# Fitting a minibinder to a Halomonas molybdate regulator

How can a small protein grip a surface that mixes flat aromatic rings, flexible charged side chains and exposed backbone? Rings offer nonpolar contact, while polar groups need partners that repay the cost of shedding water. Here that surface belongs to a molybdate transport system regulatory protein from Halomonas, and the binder has 87 residues.

Target sequence: MTRTRHDRPTFQLRLVADRDVVLGPGKADLLAAIAREGSISAASRSLNMSYKKAWQLIETMNRHLPGEVIATSTGGSRRGGAHLTPLGEELLARYRTLQRRLDPEACDDARALLELITASGDD

Starting binder: EEIIVDLKGEDFEDIRKFLKKEFKKLLKKYYKGFDAKNSKKYKEGKEDFNFFIKQMRKGYTKVSLEDLLEELEAMVLAFLASDPDID

Computed backbone of the complex, before any changes:
Amino acid sequence: MTRTRHDRPTFQLRLVADRDVVLGPGKADLLAAIAREGSISAASRSLNMSYKKAWQLIETMNRHLPGEVIATSTGGSRRGGAHLTPLGEELLARYRTLQRRLDPEACDDARALLELITASGDD
Amino acid sequence: EEIIVDLKGEDFEDIRKFLKKEFKKLLKKYYKGFDAKNSKKYKEGKEDFNFFIKQMRKGYTKVSLEDLLEELEAMVLAFLASDPDID
């Protein structure tokens, strides 16, 4: 995940617990990339994120959940492979649904709030 | 056809040394200005490499060498492309 400068007002959805961001745009992107790529190394590459950082994000999610969000191939012929657990799939799917509900094209309140904010950046 | 390595076997230290050499080759291949002796980036890469090895041993026992080298290359490319400000 790459931090992006925001040229205009926007919403970011973050699920927080204690002092952690359990799930936000970056962690959701990581879960999606792992599901797409089938490997944590490849997902990390696609997001310009180091392998160690990717695992740190995964461990933060796991710490706050009743199980793990990622499963690795074990005892089998596949190596380096990874996929989302049912828990990880549910977490990502519900997060994406909430993101879409906050999309200003689909939510009048979100659009109205963004329109109230003056994007008059001095920079 | 397919070379299988045992990440939890008696030969693991030899496998680790081999992978460390491959890691350095990959850094030299992809990193402009690579200097193993003086590079802060090389020291950070070694930490990422050691963590990669730890996680592979934790998650697997026997792996295809080809798959392991592909994962290592992806890890090196991810490291070199990483943004240190990513949270």
């Amino acid at each position: 995940m790459t931090r992006t400068r925001h040229d205009r007002p926007t919403f970011q959805l973050r699920l927080v617990a204690d002092r952690d961001v359990v799930l936000g745009p970056g962690k959701a992107d990581l879960l999606a990339a792992i599901a797409r790529e089938g490997s944590i190394s490849a997902a990390s590459r696609s997001l310009n994120m180091s392998y160690k950082k990717a695992w740190q994000l995964i461990e933060t999610m796991n710490r706050h959940l009743p199980g793990e969000v990622i499963a690795t191939s074990t005892g089998g012929s596949r190596r380096g492979g990874a996929h989302l657990t049912p828990l990880g799939e549910e977490l990502l799917a519900r997060y994406r649904t909430l993101q879409r509900r906050l999309d200003p094209e689909a939510c009048d309140d979100a659009r109205a709030l963004l329109e109230l904010i003056t994007a008059s950046g001095d920079d | 056809e397919e070379i299988i390595v045992d990440l939890k076997g008696e030969d693991f230290e030899d496998i680790r040394k081999f992978l460390k050499k491959e890691f350095k080759k990959l850094l030299k291949k992809y990193y402009k200005g690579f200097d193993a002796k003086n590079s802060k980036k090389y020291k950070e890469g070694k930490e990422d490499f050691n963590f990669f090895i730890k996680q592979m041993r934790k998650g697997y026992t026997k792996v295809s060498l080809e798959d392991l080298l592909e994962e290592l290359e992806a890890m090196v490319l991810a490291f070199l492309a990483s943004d240190p400000d990513i949270d």

All structures and binding outcomes here are computed, and none has been tested by experiment.

At the start, binder helix 2 faces target Y51, K52 and W55. Helix 3 runs along the target helix bearing S41 and R45, and loop residue Y60 lies near target T72 and G80. Mutations always refer to the binder, and each design is built from and compared with the incumbent, the best design so far.

## Design 1

What is the predicted binding consequence of E71I/A81D/D87G?

Result: Reduced binding, with no reliable pose. In the incumbent, E71 hydrogen-bonds to target S39 and S41, A81 touches target N48, and D87 pairs with target K53. Isoleucine cannot make those side-chain hydrogen bonds, and glycine cannot form a salt bridge, so either loss may contribute.

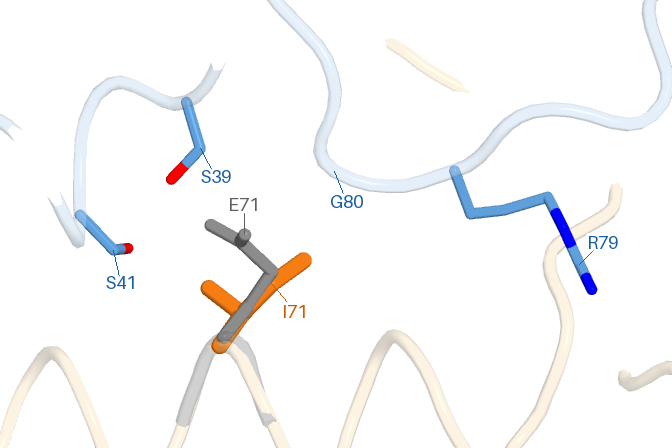
E71I is overlaid on the earlier pose near target S39, S41, R79 and G80, with the old side chain gray, the new one orange and the target blue. These views use one predicted model apiece and draw its polar contacts as dashes; the text counts only contacts that most of the models share.

## Design 2

Is I4D/D48I/D67Q expected to raise or lower affinity?

Result: It is expected to lower it, and the binder's placement is uncertain. Isoleucine removes the side chain that lets binder D48 hydrogen-bond to the backbone of target K52. Binder D67 only grazes target R79. I4 makes no lasting target contact, though a charge in its strand could disturb the fold.

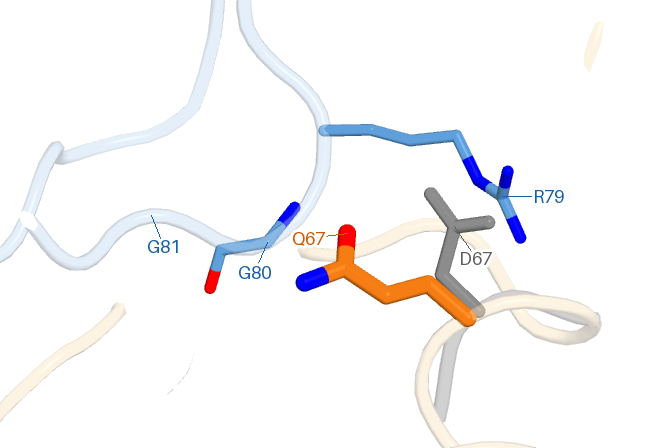
D67Q is shown with target R79, G80 and G81.

## Design 3

How does A74D compare with the incumbent in predicted affinity?

Result: It outperforms the incumbent and replaces it. In helix 3, alanine touches only target S41. Aspartate keeps that contact, reaches target A42 and forms salt bridges with target R45 and R79, while binder E71 settles against S41. This lone mutation earns the credit, probably by placing a negative charge between the arginines.

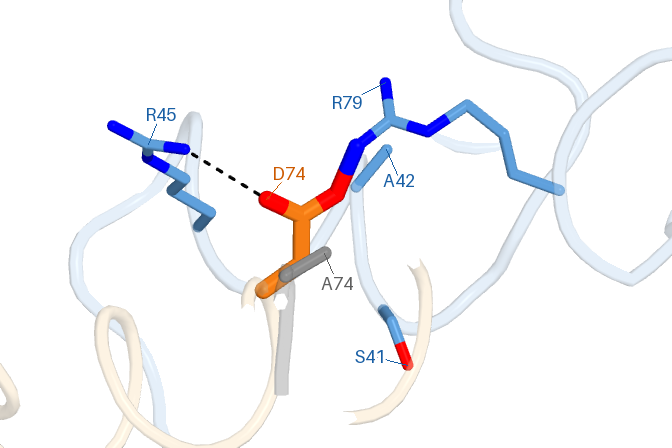
A74D is shown with target S41, A42, R45 and R79.

## Design 4

Is F52A/Y60K likely to improve, impair or maintain binding?

Result: It likely maintains binding, and the incumbent stays. Binder A52 still touches target Y51, but K60 only skims the loop where tyrosine hydrogen-bonds to the target's G80 and G81 backbone. Binder G59 and E71 also lose hydrogen bonds, while M75 gains contact with target S41. The contacts do not explain why these losses cost so little.

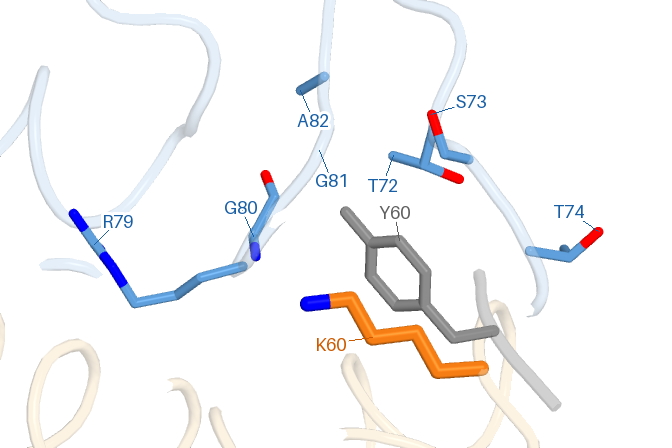
Y60K is shown with target T72, S73 and R79 to A82.

## Design 5

Is D48M/F51M predicted to be a stronger binder, a weaker one or no different?

Result: A much weaker binder is predicted, with no dependable pose. Both sites lie in helix 2, where D48 bonds to the backbone of target K52 and F51 rests against target K52 and W55. Flexible methionines may replace both the carboxylate and the rigid ring poorly.

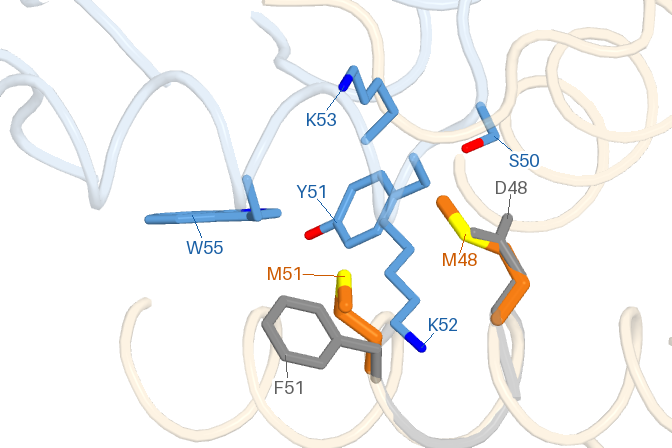
F51M/D48M is overlaid on the earlier pose near target Y51, K52 and W55.

## Design 6

What does F52H/Y60Q/I86Q do to modeled binding?

Result: Modeled binding is reduced, and the pose is unresolved. Histidine brings polarity to binder F52's contact with target Y51, and glutamine removes the ring lying along the target's G80 loop. Binder I86 scarcely reaches target K53. The cause cannot be assigned to one mutation.

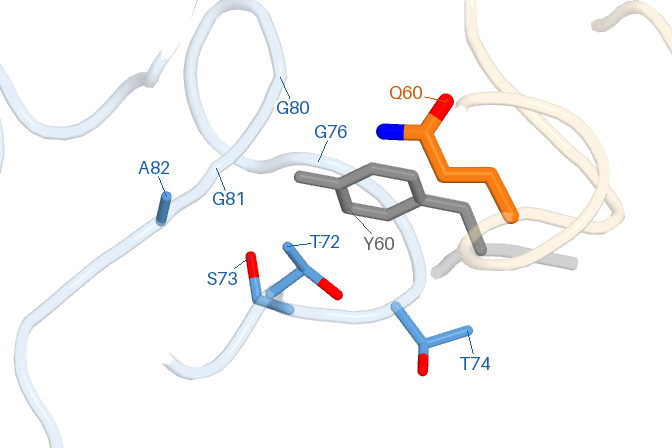
Y60Q is shown with target T72, S73, G80 and G81.

## Design 7

Should E47F/K62R/A81Y enhance or reduce affinity?

Result: A large reduction is expected, with no trustworthy pose. Binder E47 only brushes target K52, and K62 has no stable contact. A81 sits directly against target N48, so tyrosine may crowd it. Design 1 also enlarges this alanine and loses ground, though neither design isolates it.

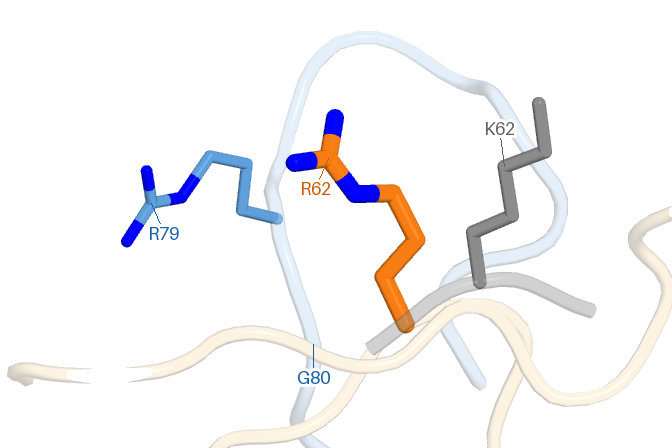
K62R is shown with target R79 and G80.

## Design 8

How does Q55L/A78M measure up to the incumbent?

Result: Its predicted affinity falls far short, and its position on the target is unclear. Binder Q55 lies against target Y51 and W55, while A78 nestles against target S44 and R45. Methionine may need more room than these facing helices allow, though the branched leucine could also fit poorly.

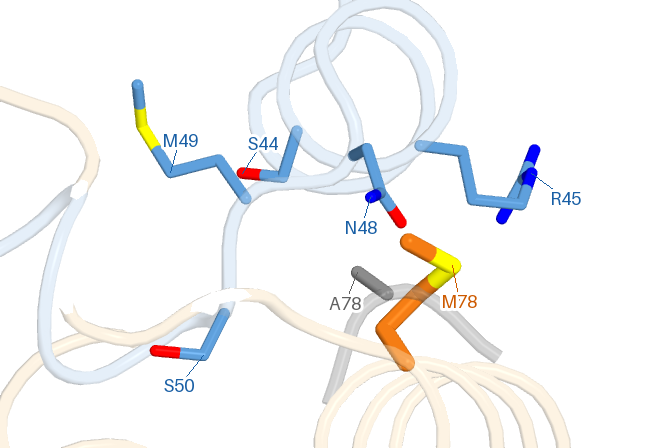
A78M is shown with target S44, R45, N48, M49 and S50.

## Design 9

Will D67L/I86V improve, impair or maintain binding?

Result: It likely maintains binding and is not kept. In helix 3, leucine touches target R79 as aspartate does, suggesting that this contact needs no negative charge. In the tail, valine gives up a marginal contact with target K53.

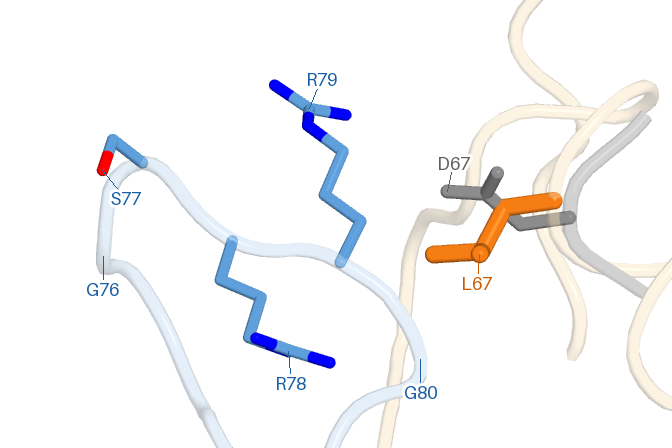
D67L is shown with target G76 to G80.

## Design 10

Does F51V/Q55W count as stronger, weaker or unchanged?

Result: No real change is predicted, so the incumbent stands. Binder V51 touches target Y51 as well as K52 and W55. The binder's new tryptophan keeps glutamine's aromatic partners and reaches target I40. A larger residue may be offsetting a smaller one, so valine alone is not necessarily harmless.

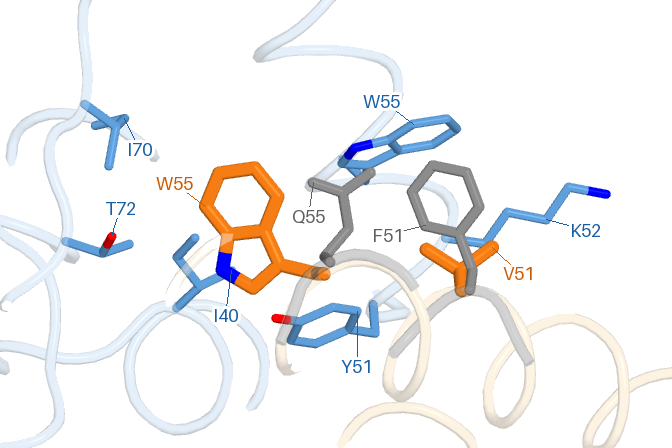
Q55W/F51V is shown with target I40, Y51, K52 and W55.

## Design 11

What binding consequence follows from E47Q/F52M/G59H?

Result: Predicted binding is essentially unaltered, and nothing carries forward. Binder M52 preserves contact with target Y51, while Q47 loses a faint one with target K52. Binder H59 leans on target W55 and T72, but glycine's backbone hydrogen bond to T72 disappears, as does binder E71's to target S41. Gains and losses may cancel.

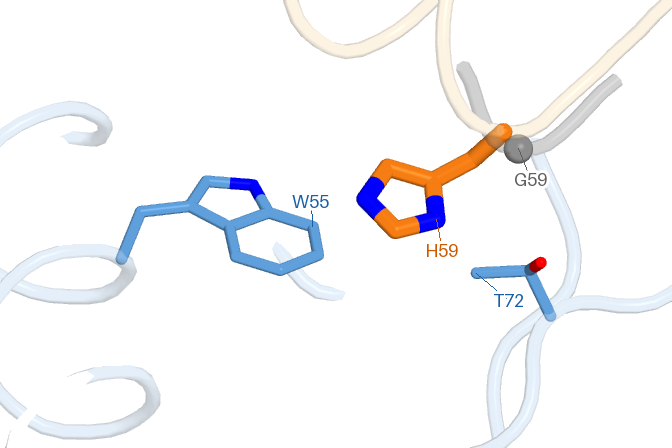
G59H is shown with target W55 and T72.

## Design 12

Is E47Q/K58R/Y60Q expected to be affinity-enhancing or affinity-reducing?

Result: It is expected to be neither, and the incumbent remains. Binder Q60 gives up the ring contacts but hydrogen-bonds to the backbone of target S73 and G80. Binder R58 just reaches target E59, Q47 has no persistent partner, and G59 loses its bond to target T72. Since Y60Q is tolerated here, F52H becomes more suspect in Design 6.

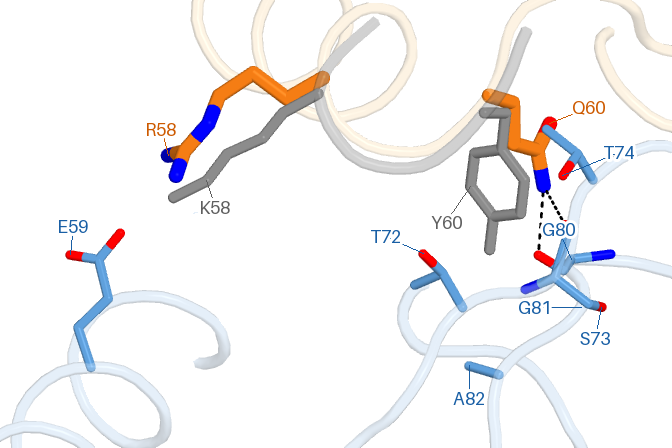
Y60Q/K58R is shown with target E59, T72, S73 and G80.

## Design 13

How does M75F/I86Q compare with the incumbent?

Result: It has better predicted affinity and becomes the incumbent. Binder F75 meets target Y51, as methionine does, but offers a rigid ring to a ring. That is the likelier source of the gain, since Q86 makes no lasting contact, though the two are not separated. The gain comes despite binder D48 losing its hydrogen bond to target K52.

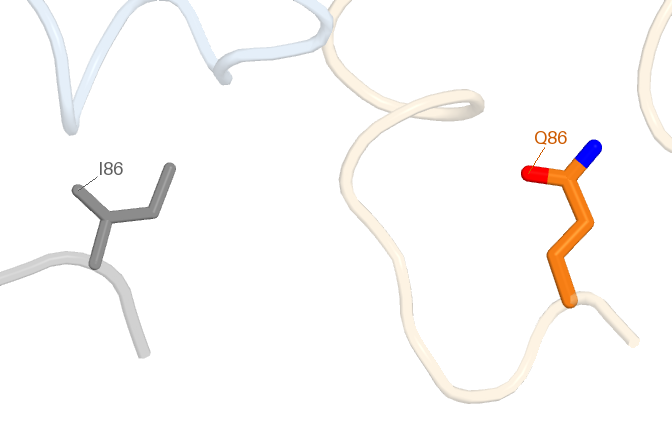
I86Q is shown with the old binder overlaid on the new pose and no target residue close enough to draw.

## Design 14

Is Y60Q/F75R likely to help, harm or preserve binding?

Result: It likely harms binding severely, leaving no credible pose. Y60Q removes the ring beside target G80 but is tolerated in Design 12. Suspicion therefore falls on F75R, which puts a charge at a nonpolar contact with target Y51, on an already arginine-rich surface.

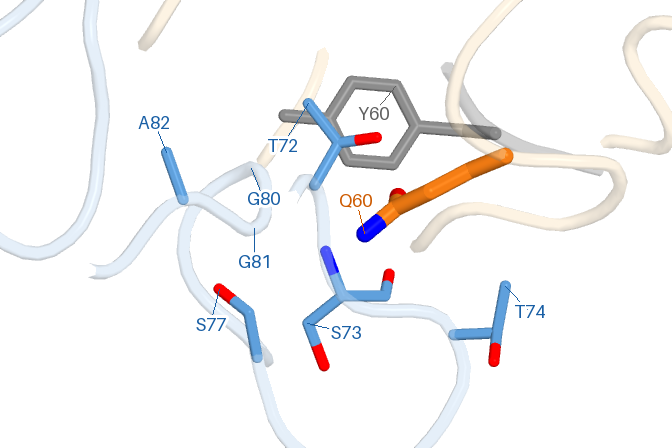
Y60Q is overlaid on the earlier pose near target T72, S73, G80 and G81.

## Design 15

Does F51Y/L77F/A78S make a stronger, weaker or equivalent binder?

Result: A far weaker binder is predicted, without a settled pose. Binder F51 meets target Y51, K52 and W55, L77 meets target R45, and A78 meets target S44 and R45. Every substitution adds bulk, and the new hydroxyls may lack partners. Crowding or buried polarity could be responsible.

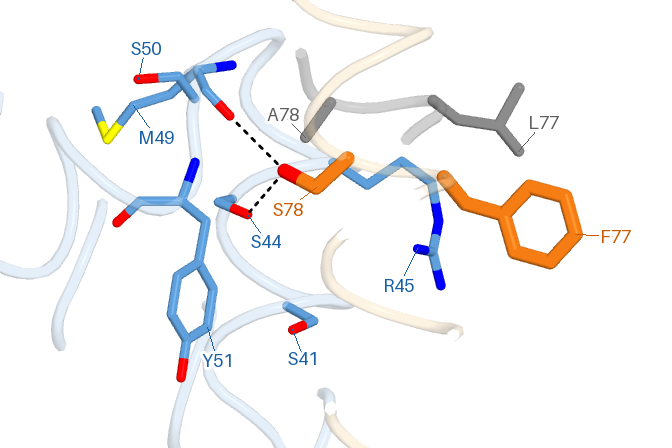
A78S/L77F is shown with target S41, S44, R45 and Y51.

## Design 16

What is the computed effect of Q55K/D67E/D83N on binding?

Result: Computed binding is enhanced, and all three mutations carry forward. Binder K55 keeps contact with target Y51 and W55 and adds a salt bridge to target E59, a good use of lysine's nonpolar stem and charged tip. The longer binder E67 adds a hydrogen bond to the backbone of target R79, while N83 has no regular partner. Either new bond may help.

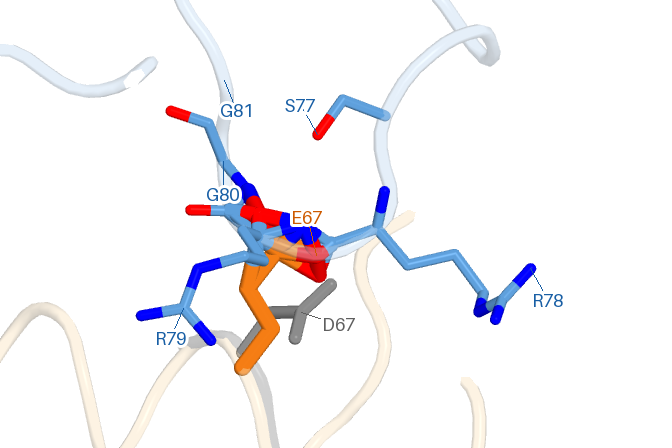
D67E is shown with target S77 to G81.

## Design 17

Is G59N/E67A expected to raise or lower affinity?

Result: It is expected to raise it, giving a new incumbent. At the end of helix 2, N59 adds contact with target W55 and T72 and retains the backbone hydrogen bond that histidine loses in Design 11. That plausibly explains the gain, although the mutation is not isolated. Binder A67 still touches target R79, and glutamate's hydrogen bond appears dispensable.

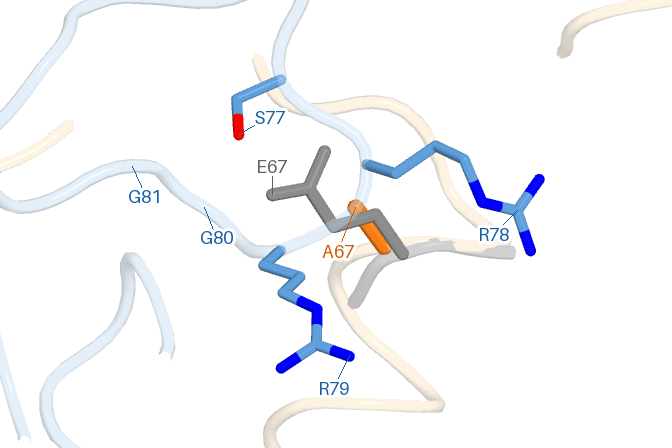
E67A is shown with target S77 to G81.

## Design 18

How does P84D/D85N/Q86F compare with the incumbent?

Result: It matches the incumbent closely in predicted affinity and is set aside. None of these tail positions holds a contact with the target before or after mutation, which probably explains why such different chemistry matters so little.

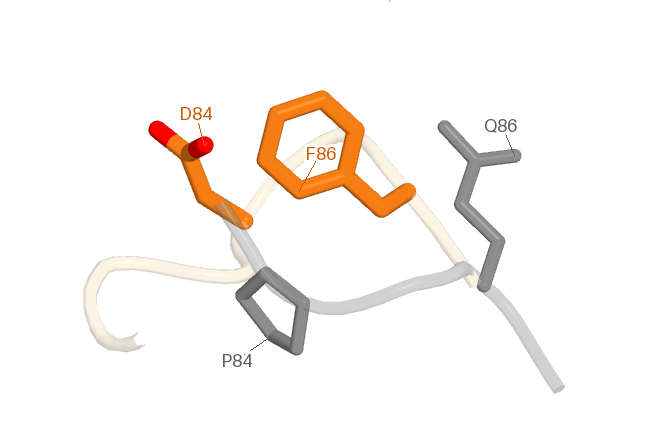
Q86F/P84D is shown with the old binder overlaid on the new pose and no target residue close enough to draw.

## Design 19

Is D48W/E66D likely to improve, impair or maintain binding?

Result: It likely impairs binding greatly, and no pose can be trusted. Binder E66 has no sustained target contact, whereas D48 rests against target K52. Tryptophan may be too bulky there or may forfeit a useful attraction to the lysine. Isoleucine and methionine at this position also accompany losses, always alongside other mutations.

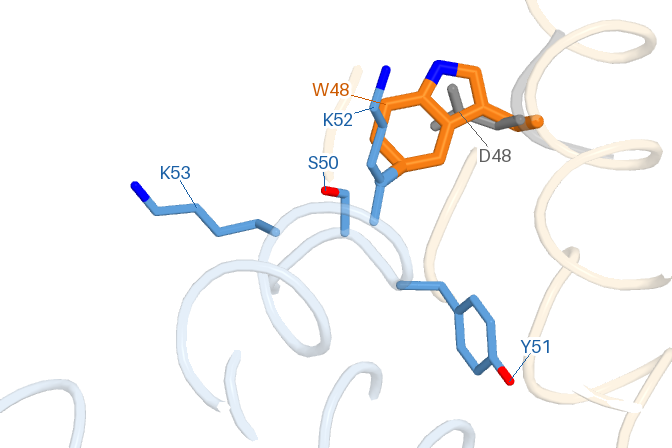
D48W is shown with target S50, Y51, K52 and K53.

## What this target wants

The best design overall is Design 17, which differs from the start by Q55K/G59N/D67A/A74D/M75F/D83N/I86Q. It is predicted to bind far better than the start, with a confidently modeled interface.

Final binder: EEIIVDLKGEDFEDIRKFLKKEFKKLLKKYYKGFDAKNSKKYKEGKEDFNFFIKKMRKNYTKVSLEALLEELEDFVLAFLASNPDQD

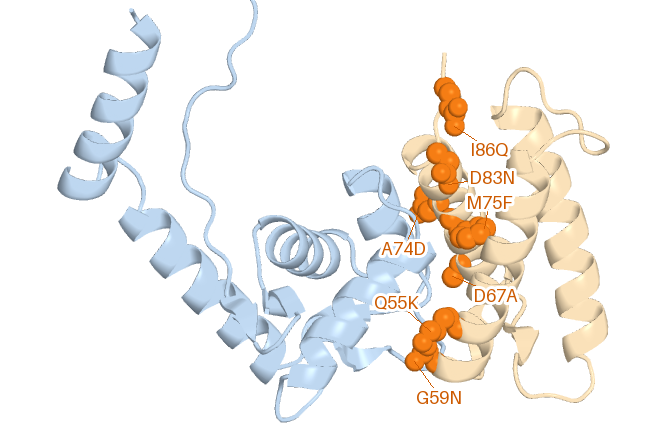
The final complex is shown with the target pale blue, the binder pale orange and side chains that differ from the start as orange spheres.

The predictions favor covering the target's aromatic patch, Y51 and W55, with binder F51, F75 and the stem of K55, whose tip reaches target E59. Binder position 52 contributes a more forgiving contact, tolerating alanine or methionine in the combinations tried.

They also favor acidic residues beside the target's S41 helix. Binder E71 hydrogen-bonds to target S39 and S41. D74 is the one gain isolated by a single mutation, although the final model shows it touching target S41, A42 and R45 without its earlier salt bridges. Binder N59 and Y60 bond to the target backbone at T72, G80 and G81, and in the final model K62 pairs backbone to backbone with target G75. Binder position 67 needs no charge, and positions 84 to 86 seem to matter little.

The cautions are less certain because they come from combined mutations. The predictions favor keeping the binder's alanines at 78 and 81, and avoiding nonpolar replacements for D48 or E71, hydroxyl-bearing tyrosine at 51 and a positive charge at 75.